The target was the cell division protein ZapA from Rhodobacterales: MPELSITIGGKSFEVACQPGEEEFLHSAAAMLDAEAMPVVEQMGRMTDSRMLLMAGLMLADRMAGADEELRRLRAQLAELEARPAPEPERIEVPVIPAGVKEALAELAARAEAMAERVEERARA

The starting binder was a 112-residue nanobody (VHH): EVQLVESGGGLVQAGGSLRLSCVASGITGKLFMQAWYRQPPGNERDWVATITNYQKRYADSVKGRFTVSRDNAKNTLYLQMNSLEPEDTATYYCWDLMYEIWGQGTLVTVSS

A model of the two together, with the target as the first chain:
Amino acid sequence: MPELSITIGGKSFEVACQPGEEEFLHSAAAMLDAEAMPVVEQMGRMTDSRMLLMAGLMLADRMAGADEELRRLRAQLAELEARPAPEPERIEVPVIPAGVKEALAELAARAEAMAERVEERARA
Amino acid sequence: EVQLVESGGGLVQAGGSLRLSCVASGITGKLFMQAWYRQPPGNERDWVATITNYQKRYADSVKGRFTVSRDNAKNTLYLQMNSLEPEDTATYYCWDLMYEIWGQGTLVTVSS
Repeated sequence: MPELSITIGGKSFEVACQPGEEEFLHSAAAMLDAEAMPVVEQMGRMTDSRMLLMAGLMLADRMAGADEELRRLRAQLAELEARPAPEPERIEVPVIPAGVKEALAELAARAEAMAERVEERARA
Repeated sequence: EVQLVESGGGLVQAGGSLRLSCVASGITGKLFMQAWYRQPPGNERDWVATITNYQKRYADSVKGRFTVSRDNAKNTLYLQMNSLEPEDTATYYCWDLMYEIWGQGTLVTVSS
């Protein structure tokens, strides 16, 4: 059975893996490493078990926060889907009226603002 | 060298409010899990509230009255205490999981 070397918090670990599992193991290790590296850099020396514990707790906390935000976004989506859809305007246009262009720009700006609020909450 | 220093305690009438602060000195980076505890006179230290990067938790006795928060730019943990009762009289301590350290405490006295 091949072994894969993964890095978490500046430390290497060997994990037995089957062919085809390498990408999953590297991806999981990268998530733990992303949590561990700032802790190691700030605190310096710590045991492997403490480092892994801190990385695991921080990742679990991030997942709990993401679950909360996902529930909030789904509630917002359900509210928007309950609204009557604006009727699409069919325009056989040699000229676009000025009001249509501004309405489309305003709609795009609202969608971007919603996306930014989602990203801001995910960062919190 | 990391230290936690609480402040904001004092004497307050029942029904009043106080905001406690806990400044973490010697930390320039990420905080993870910090908590408030309190020790009523002659009693053991009790858990009050916990804050992580993404979650907050409260003891049942303070839910709805106390709010924990944190300003990461100032490395400062806060406890907003509203609708204070004489039973809230205690020395309040902050604690940091990452560094495993306690502050020295700040006394809150709630009079009838």

The site lay on the target's helices, where a hydrophobic patch of Val39, Met43, Met54, Leu57 and Met58 was accompanied by polar Gln42, charged Arg50, Asp61 and Arg62, and small Ala64 and Gly65. At the start, the binder's CDR1 met the patch and target Gln42, CDR2 gathered around target Asp61, and CDR3 reached target Gln42, Met43, Arg50 and Met54. Numbering is sequential along each chain and follows no antibody scheme.

All structures were computed rather than measured, so every effect on binding is a prediction. Each step was built on and compared with the reference, the best design up to that point.

## Step 1: Y54L and E100L

Should Y54L and E100L be adopted, the target was predicted to be held far more weakly. Binder Tyr54 had rested against target Asp61 and Arg62, hydrogen-bonding to both, while binder Glu100 had formed a salt bridge with target Arg50. Leucine offers neither a hydroxyl nor a charge, but the variant could not be placed reliably, and the effects of the two mutations could not be separated.

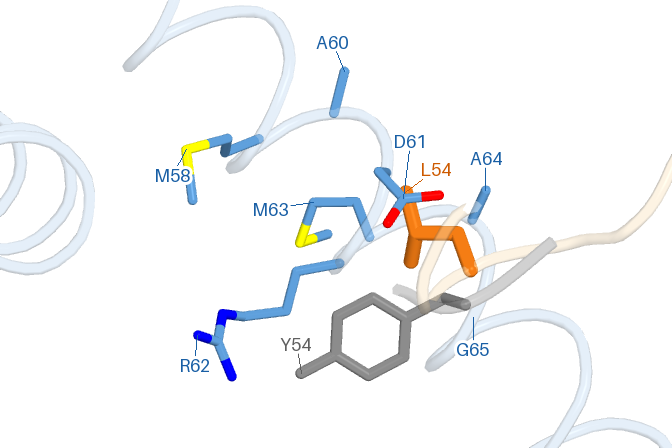
Y54L laid onto the reference pose near target Asp61 and Arg62, with the old side chain gray, the new one orange and target residues blue. These views use one predicted model apiece and draw its polar contacts as dashes; some don't hold up in repeat predictions, and the text doesn't count them.

## Step 2: L97N and Y99F

Assuming the binder acquired L97N and Y99F, the complex was expected to be about as stable as before. Binder Asn97 lost the backbone hydrogen bond to target Arg50, as did its neighbor Met98. Binder Phe99 lay against target Gln42 and Met43 without the tyrosine's hydrogen bond to Gln42. A new bond from the backbone of binder Thr28 to that glutamine may have offset these losses. Neither mutation was kept.

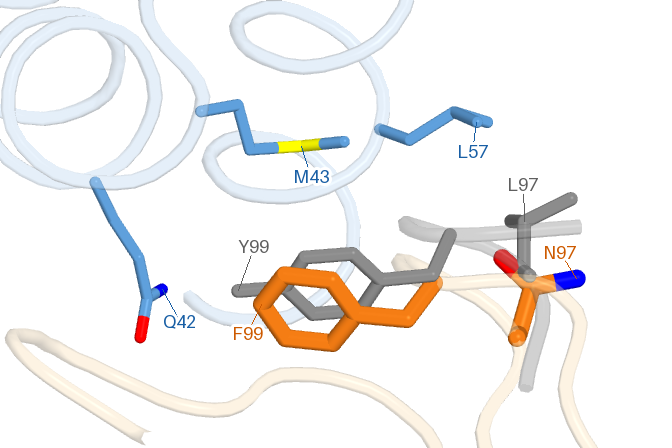
Y99F and L97N, with target Gln42, Met43 and Leu57.

## Step 3: F32W and Y54L

The affinity of the F32W/Y54L variant was estimated to be far lower than that of the reference. Binder Phe32 had sat among target Met54, Leu57, Met58 and Asp61, and binder Tyr54 beside target Asp61 and Arg62. No dependable pose emerged for the variant. The larger indole may have fitted the patch poorly, although F32W was not tested alone.

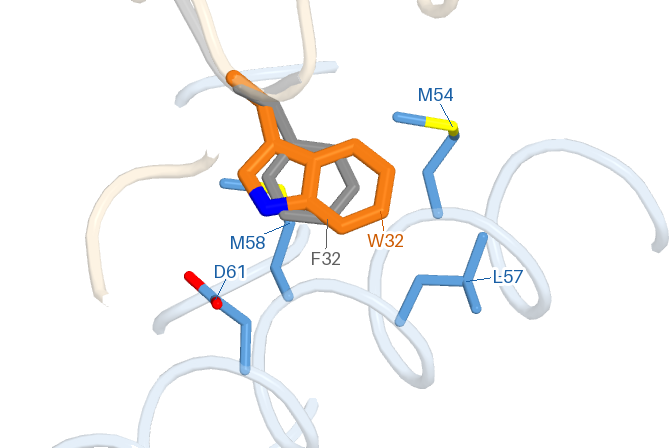
F32W laid onto the reference pose, with target Met54, Leu57, Met58 and Asp61.

## Step 4: F32V and E100G

With F32V and E100G on the binder, predicted binding was down against the reference. The pose shifted, and binder Val32 touched target Pro38, Gln42 and Met58, retaining only the last of the phenylalanine's partners there. Binder Gly100 lost the salt bridge to target Arg50, and binder Tyr54 exchanged its hydrogen bonds to target Asp61 and Arg62 for one to target Glu35. Shortening both side chains probably loosened the original register.

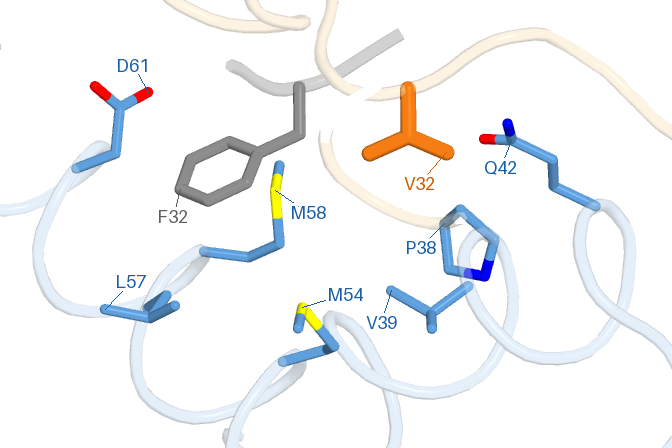
F32V, with target Pro38, Gln42, Met54, Leu57 and Met58.

## Step 5: N53L and Y54L

Essentially unaltered binding was computed for N53L with Y54L, and the reference stood. Both binder positions kept their backbone hydrogen bonds to target Asp61 in a shifted pose. Binder Leu54 left target Arg62 for Gly65, and binder Gln55 moved its hydrogen bond from target Asp61 to Glu68. Leucine was thus tolerable at position 54 here, which suggested that E100L and F32W had contributed to the earlier large losses.

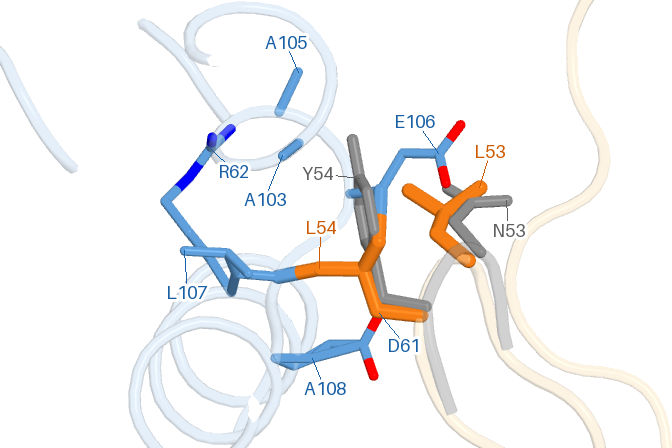
Y54L and N53L near target Asp61 and Arg62, with the old binder laid onto the new pose.

## Step 6: Y54H and M98L

Were Y54H and M98L adopted, the target was expected to be held more weakly. Binder His54 stayed against target Asp61 and Arg62 but lacked the hydrogen bond to the arginine. Binder Leu98 preserved the methionine's contacts with target Met43, Arg50 and Met54 and added target Val39. The extra hydrophobic contact did not bring a net gain, and it was unclear which mutation was costly.

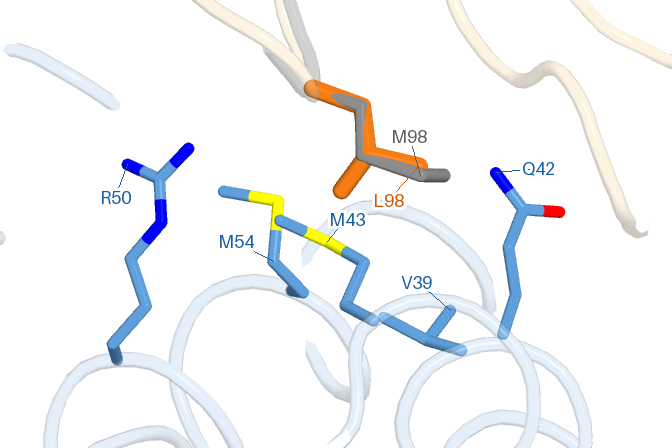
M98L near target Val39, Met43, Arg50 and Met54, with the old binder laid onto the new pose.

## Step 7: Y54H and L97I

Once the binder acquired Y54H and L97I, the modelled complex was less stable. Binder Ile97 kept the backbone hydrogen bond to target Arg50. Binder His54 touched target Asp61, Arg62 and Gly65, again without bonding to the arginine. The pose moved and binder Thr52 no longer pressed against target Asp61, so a poorer seating of CDR2 may have contributed.

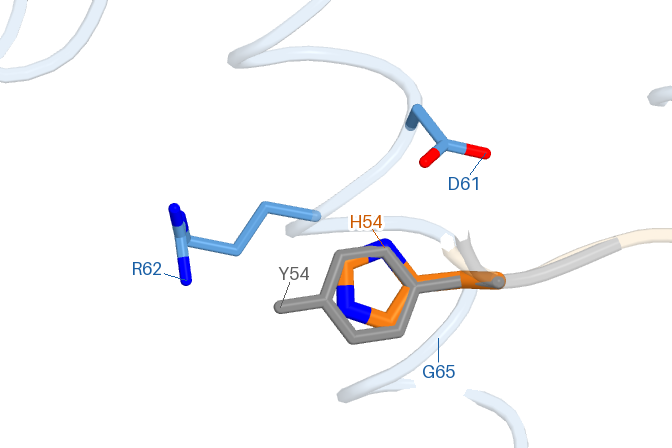
Y54H near target Asp61, Arg62 and Gly65, with the old binder laid onto the new pose.

## Step 8: Y54H and M98F

The estimated affinity of the Y54H/M98F variant was close to that of the reference, which was retained. Binder His54 behaved as in step 6, and binder Phe98 added target Val39 to the methionine's contacts. Since the two variants differed only at position 98, phenylalanine was favored over leucine in this background. Their partners were identical, but the ring may have filled the methionine-rich surface more fully.

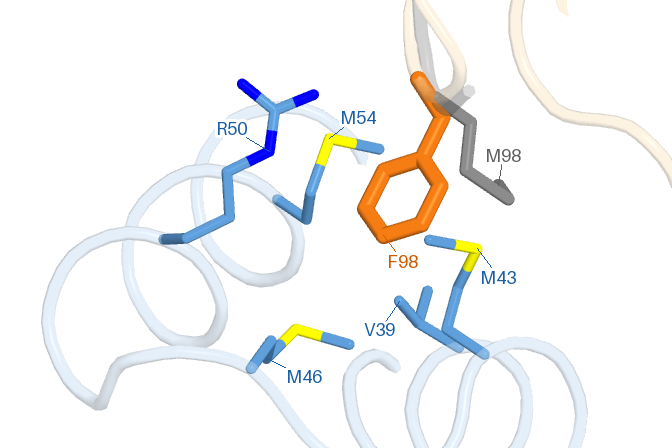
M98F, with target Val39, Met43, Met46, Arg50 and Met54.

## Step 9: F32L and T52N

F32L and T52N on the binder sent predicted binding far down, leaving no trustworthy pose. In the reference, binder Phe32 had covered the hydrophobic patch and binder Thr52 had hydrogen-bonded to target Asp61. Leucine lacks the flat ring and asparagine holds its polar group farther out than threonine, so either could have disturbed the fit.

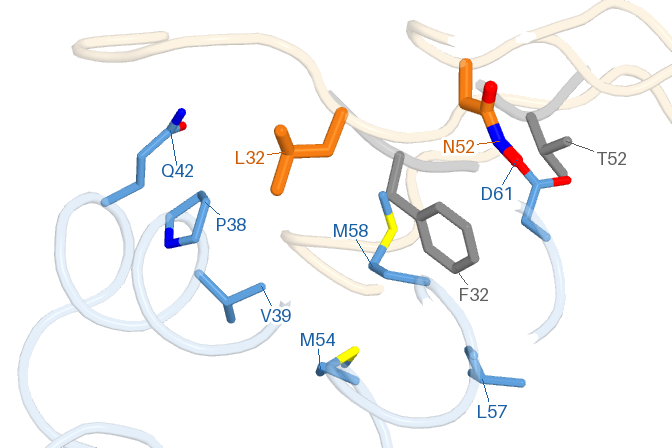
F32L and T52N, with target Met54, Leu57, Met58 and Asp61.

## Step 10: G29Q and F32R

Weaker binding was computed for G29Q with F32R. Binder Gly29 had only grazed target Gln42, and neither new side chain found a lasting contact. Binder Met33 took over target Leu57 and Met58, while hydrogen bonds to target Gln42 and Arg50 were lost elsewhere. A charged arginine was probably ill suited to the nonpolar surface that the phenylalanine had occupied.

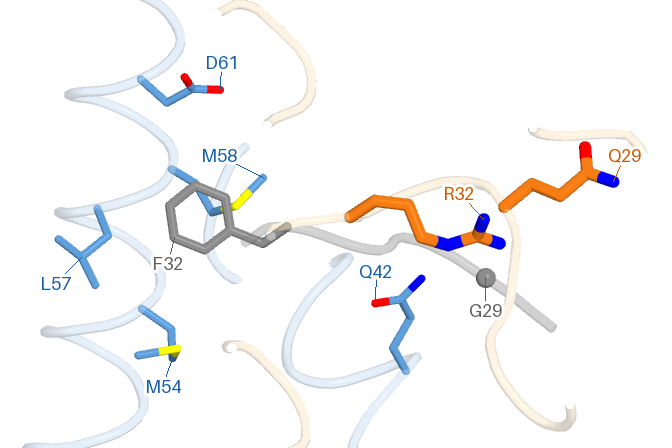
F32R and G29Q, with target Gln42, Met54, Leu57 and Met58.

## Step 11: Y54S and Y99W

Should Y54S and Y99W be adopted, the target was predicted to be held about equally tightly. Binder Ser54 gave up target Arg62 but made additional hydrogen bonds to target Asp61, which in turn lost its bond to binder Gln55. Binder Trp99 leaned on target Gln42 and Met43 without the tyrosine's hydrogen bond. Gains and losses appeared to cancel, and the pair was not kept.

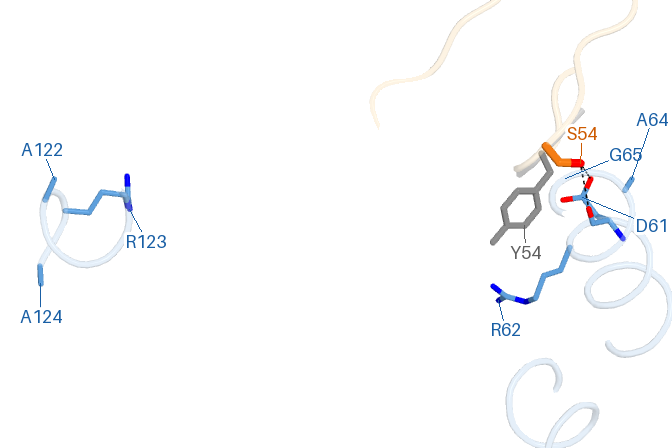
Y54S, with target Asp61, Arg62, Ala64 and Gly65.

## Step 12: T52R and Y54H

Assuming the binder acquired T52R and Y54H, the complex was expected to be less stable. Binder Arg52 replaced the threonine's hydrogen bond to target Asp61 with a salt bridge, and binder Asn53 gained a bond to the same aspartate. However, binder Gln55 lost its own, and binder His54 made no persistent contact. The long arginine may have won its charge pair at the expense of the surrounding loop.

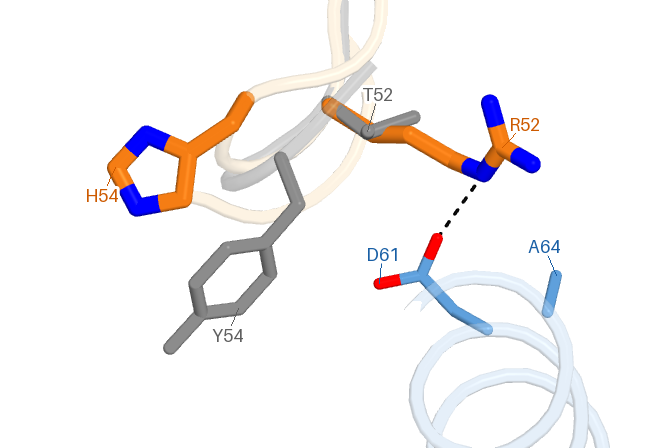
Y54H and T52R near target Asp61 and Ala64, with the old binder laid onto the new pose.

## Step 13: K30D and T52S

The affinity of the K30D/T52S variant was estimated to be higher than that of the reference. Binder Asp30 kept the backbone hydrogen bond to target Gln42, and binder Ser52 kept the hydrogen bond to target Asp61 while shedding the threonine's packing against it. These contacts did not explain the gain, which could have come from the charge reversal, the smaller side chain or both. This variant became the reference.

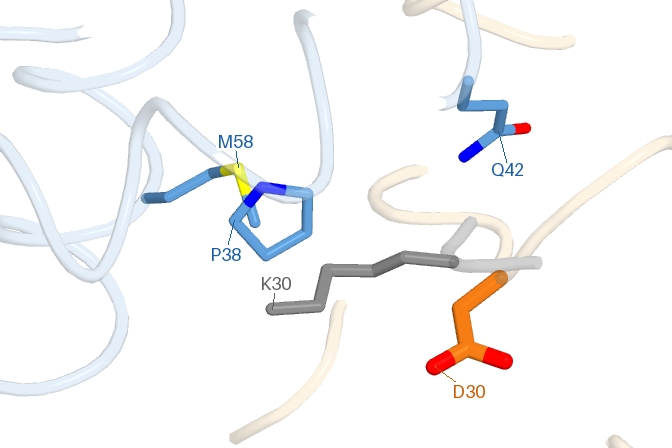
K30D, with target Pro38, Gln42 and Met58.

## Step 14: S52R and E100Y

With S52R and E100Y on the binder, predicted binding fell far below that of the new reference. The mutations removed the small hydroxyl side chain bonded to target Asp61 and the carboxylate paired with target Arg50. The variant's position was too uncertain to assign contacts, but added bulk at both polar anchors was a plausible cause.

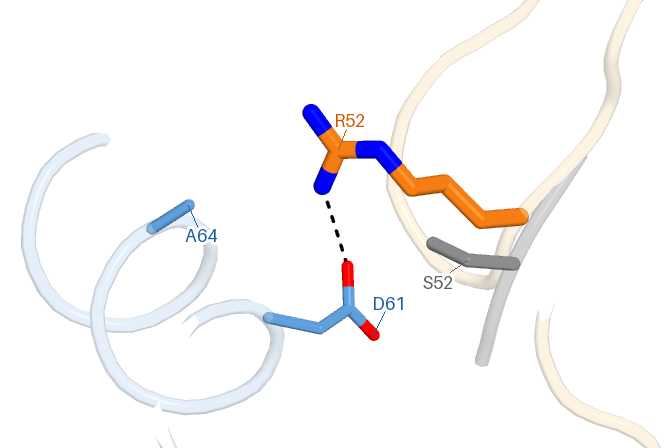
S52R, with target Asp61 and Ala64.

## Step 15: G29R and E100I

The computation for G29R with E100I gave weaker binding. Where glycine had made only a glancing contact, binder Arg29 formed a salt bridge with target Glu41 and a backbone hydrogen bond to target Gln42. Binder Asp30 lost its bond to that glutamine, and binder Ile100 scarcely reached target Arg50. The new charge pair apparently did not make up for the contacts surrendered, including the old salt bridge.

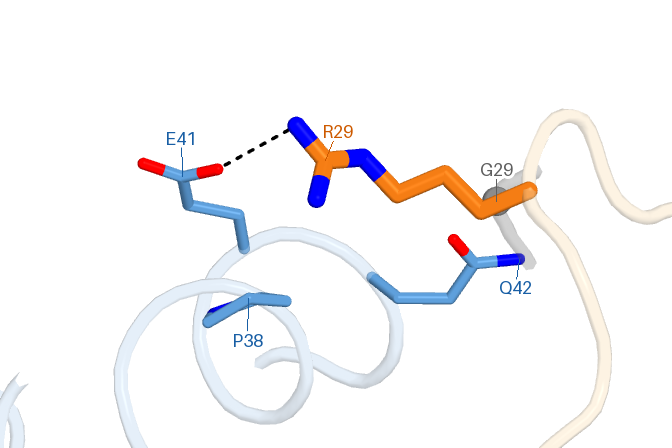
G29R, with target Pro38, Glu41 and Gln42.

## Step 16: I27F and E100G

Were I27F and E100G adopted, the target was expected to be held more weakly. Binder position 27 merely brushed target Gln42 with either side chain, whereas binder Gly100 lost the salt bridge to target Arg50. That loss was the likelier cause, and it came despite new packing of binder Leu97 on target Met54 and of binder Met98 on target Gln42.

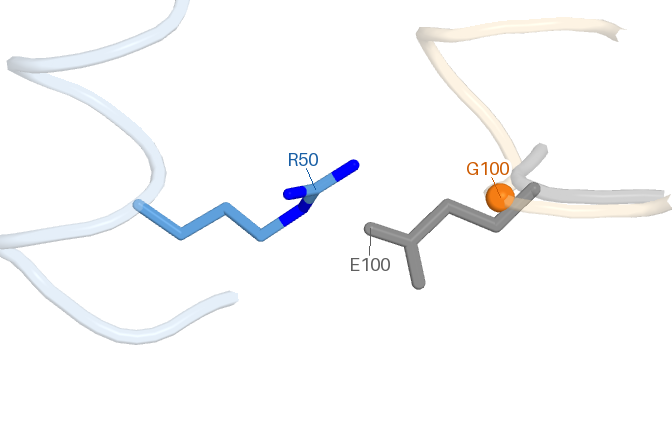
E100G, with target Arg50.

## Step 17: I27L and S52N

Once the binder acquired I27L and S52N, the modelled complex was far less stable and had no well-defined arrangement. Binder Ile27 had been peripheral, while binder Ser52 had bonded directly to target Asp61. Asparagine at position 52 had also accompanied a large loss in step 9, suggesting that an amide substituted poorly for the short hydroxyl side chain, though neither step isolated it.

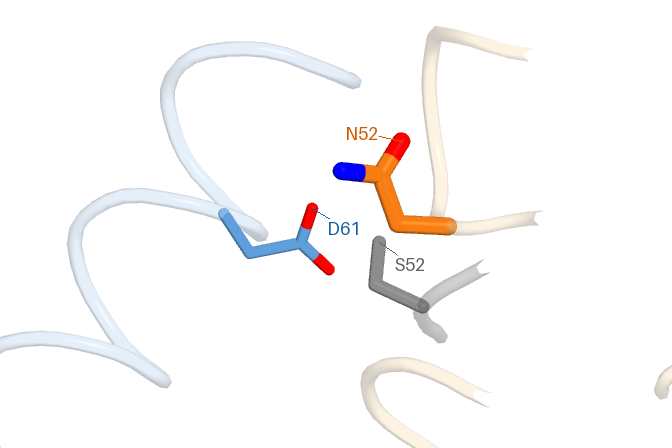
S52N, with target Asp61.

## Step 18: Y54F and R57K

The affinity of the Y54F/R57K variant was estimated to exceed that of the reference, and both mutations were kept. Binder Phe54 retained the backbone hydrogen bond to target Asp61 and the packing against target Asp61 and Arg62, so the tyrosine's hydrogen bond to the arginine was dispensable here. Binder position 57 had no stable target contact before or after. The contacts did not account for the gain, and neither mutation could be credited alone.

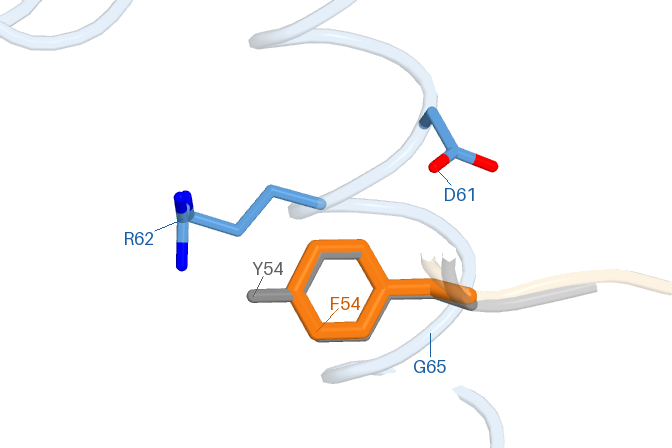
Y54F, with target Asp61, Arg62 and Gly65.

## Final design and preferences of the site

The best design carried K30D, T52S, Y54F and R57K. It was predicted to bind far better than the starting nanobody, with moderate confidence in the modelled interface.

Its sequence was: EVQLVESGGGLVQAGGSLRLSCVASGITGDLFMQAWYRQPPGNERDWVATISNFQKKYADSVKGRFTVSRDNAKNTLYLQMNSLEPEDTATYYCWDLMYEIWGQGTLVTVSS

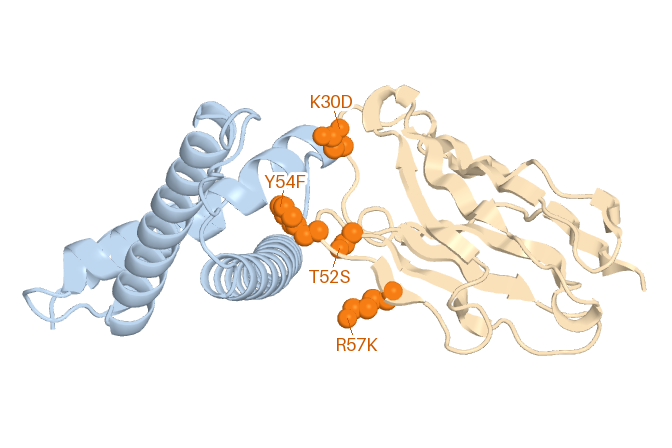
The whole final complex, with the target pale blue, the binder pale orange and the side chains that differ from the start as orange spheres.

Because mutations came in pairs, the preferences at single positions remained inferences. The predictions favored a binder anchored by Phe32 on target Leu57 and Met58, a small hydroxyl side chain at position 52 bonded to target Asp61, and Glu100 paired with target Arg50. Every variant that replaced binder Phe32 or Glu100, or put arginine or asparagine at position 52, fared worse, even when a new salt bridge formed.

Around these anchors, the predictions favored phenylalanine at binder position 54, alongside Lys57. Leucine and serine were tolerated at 54 in some pairings, and histidine never accompanied a gain. Binder position 98 accepted methionine or phenylalanine against target Met43 and Met54, and position 99 accepted each aromatic side chain tried. Backbone hydrogen bonds from binder positions 30, 53, 54 and 97 completed the interface. Overall, the predictions favored keeping the ring on the hydrophobic patch and the acid at target Arg50, while avoiding longer side chains at binder position 52.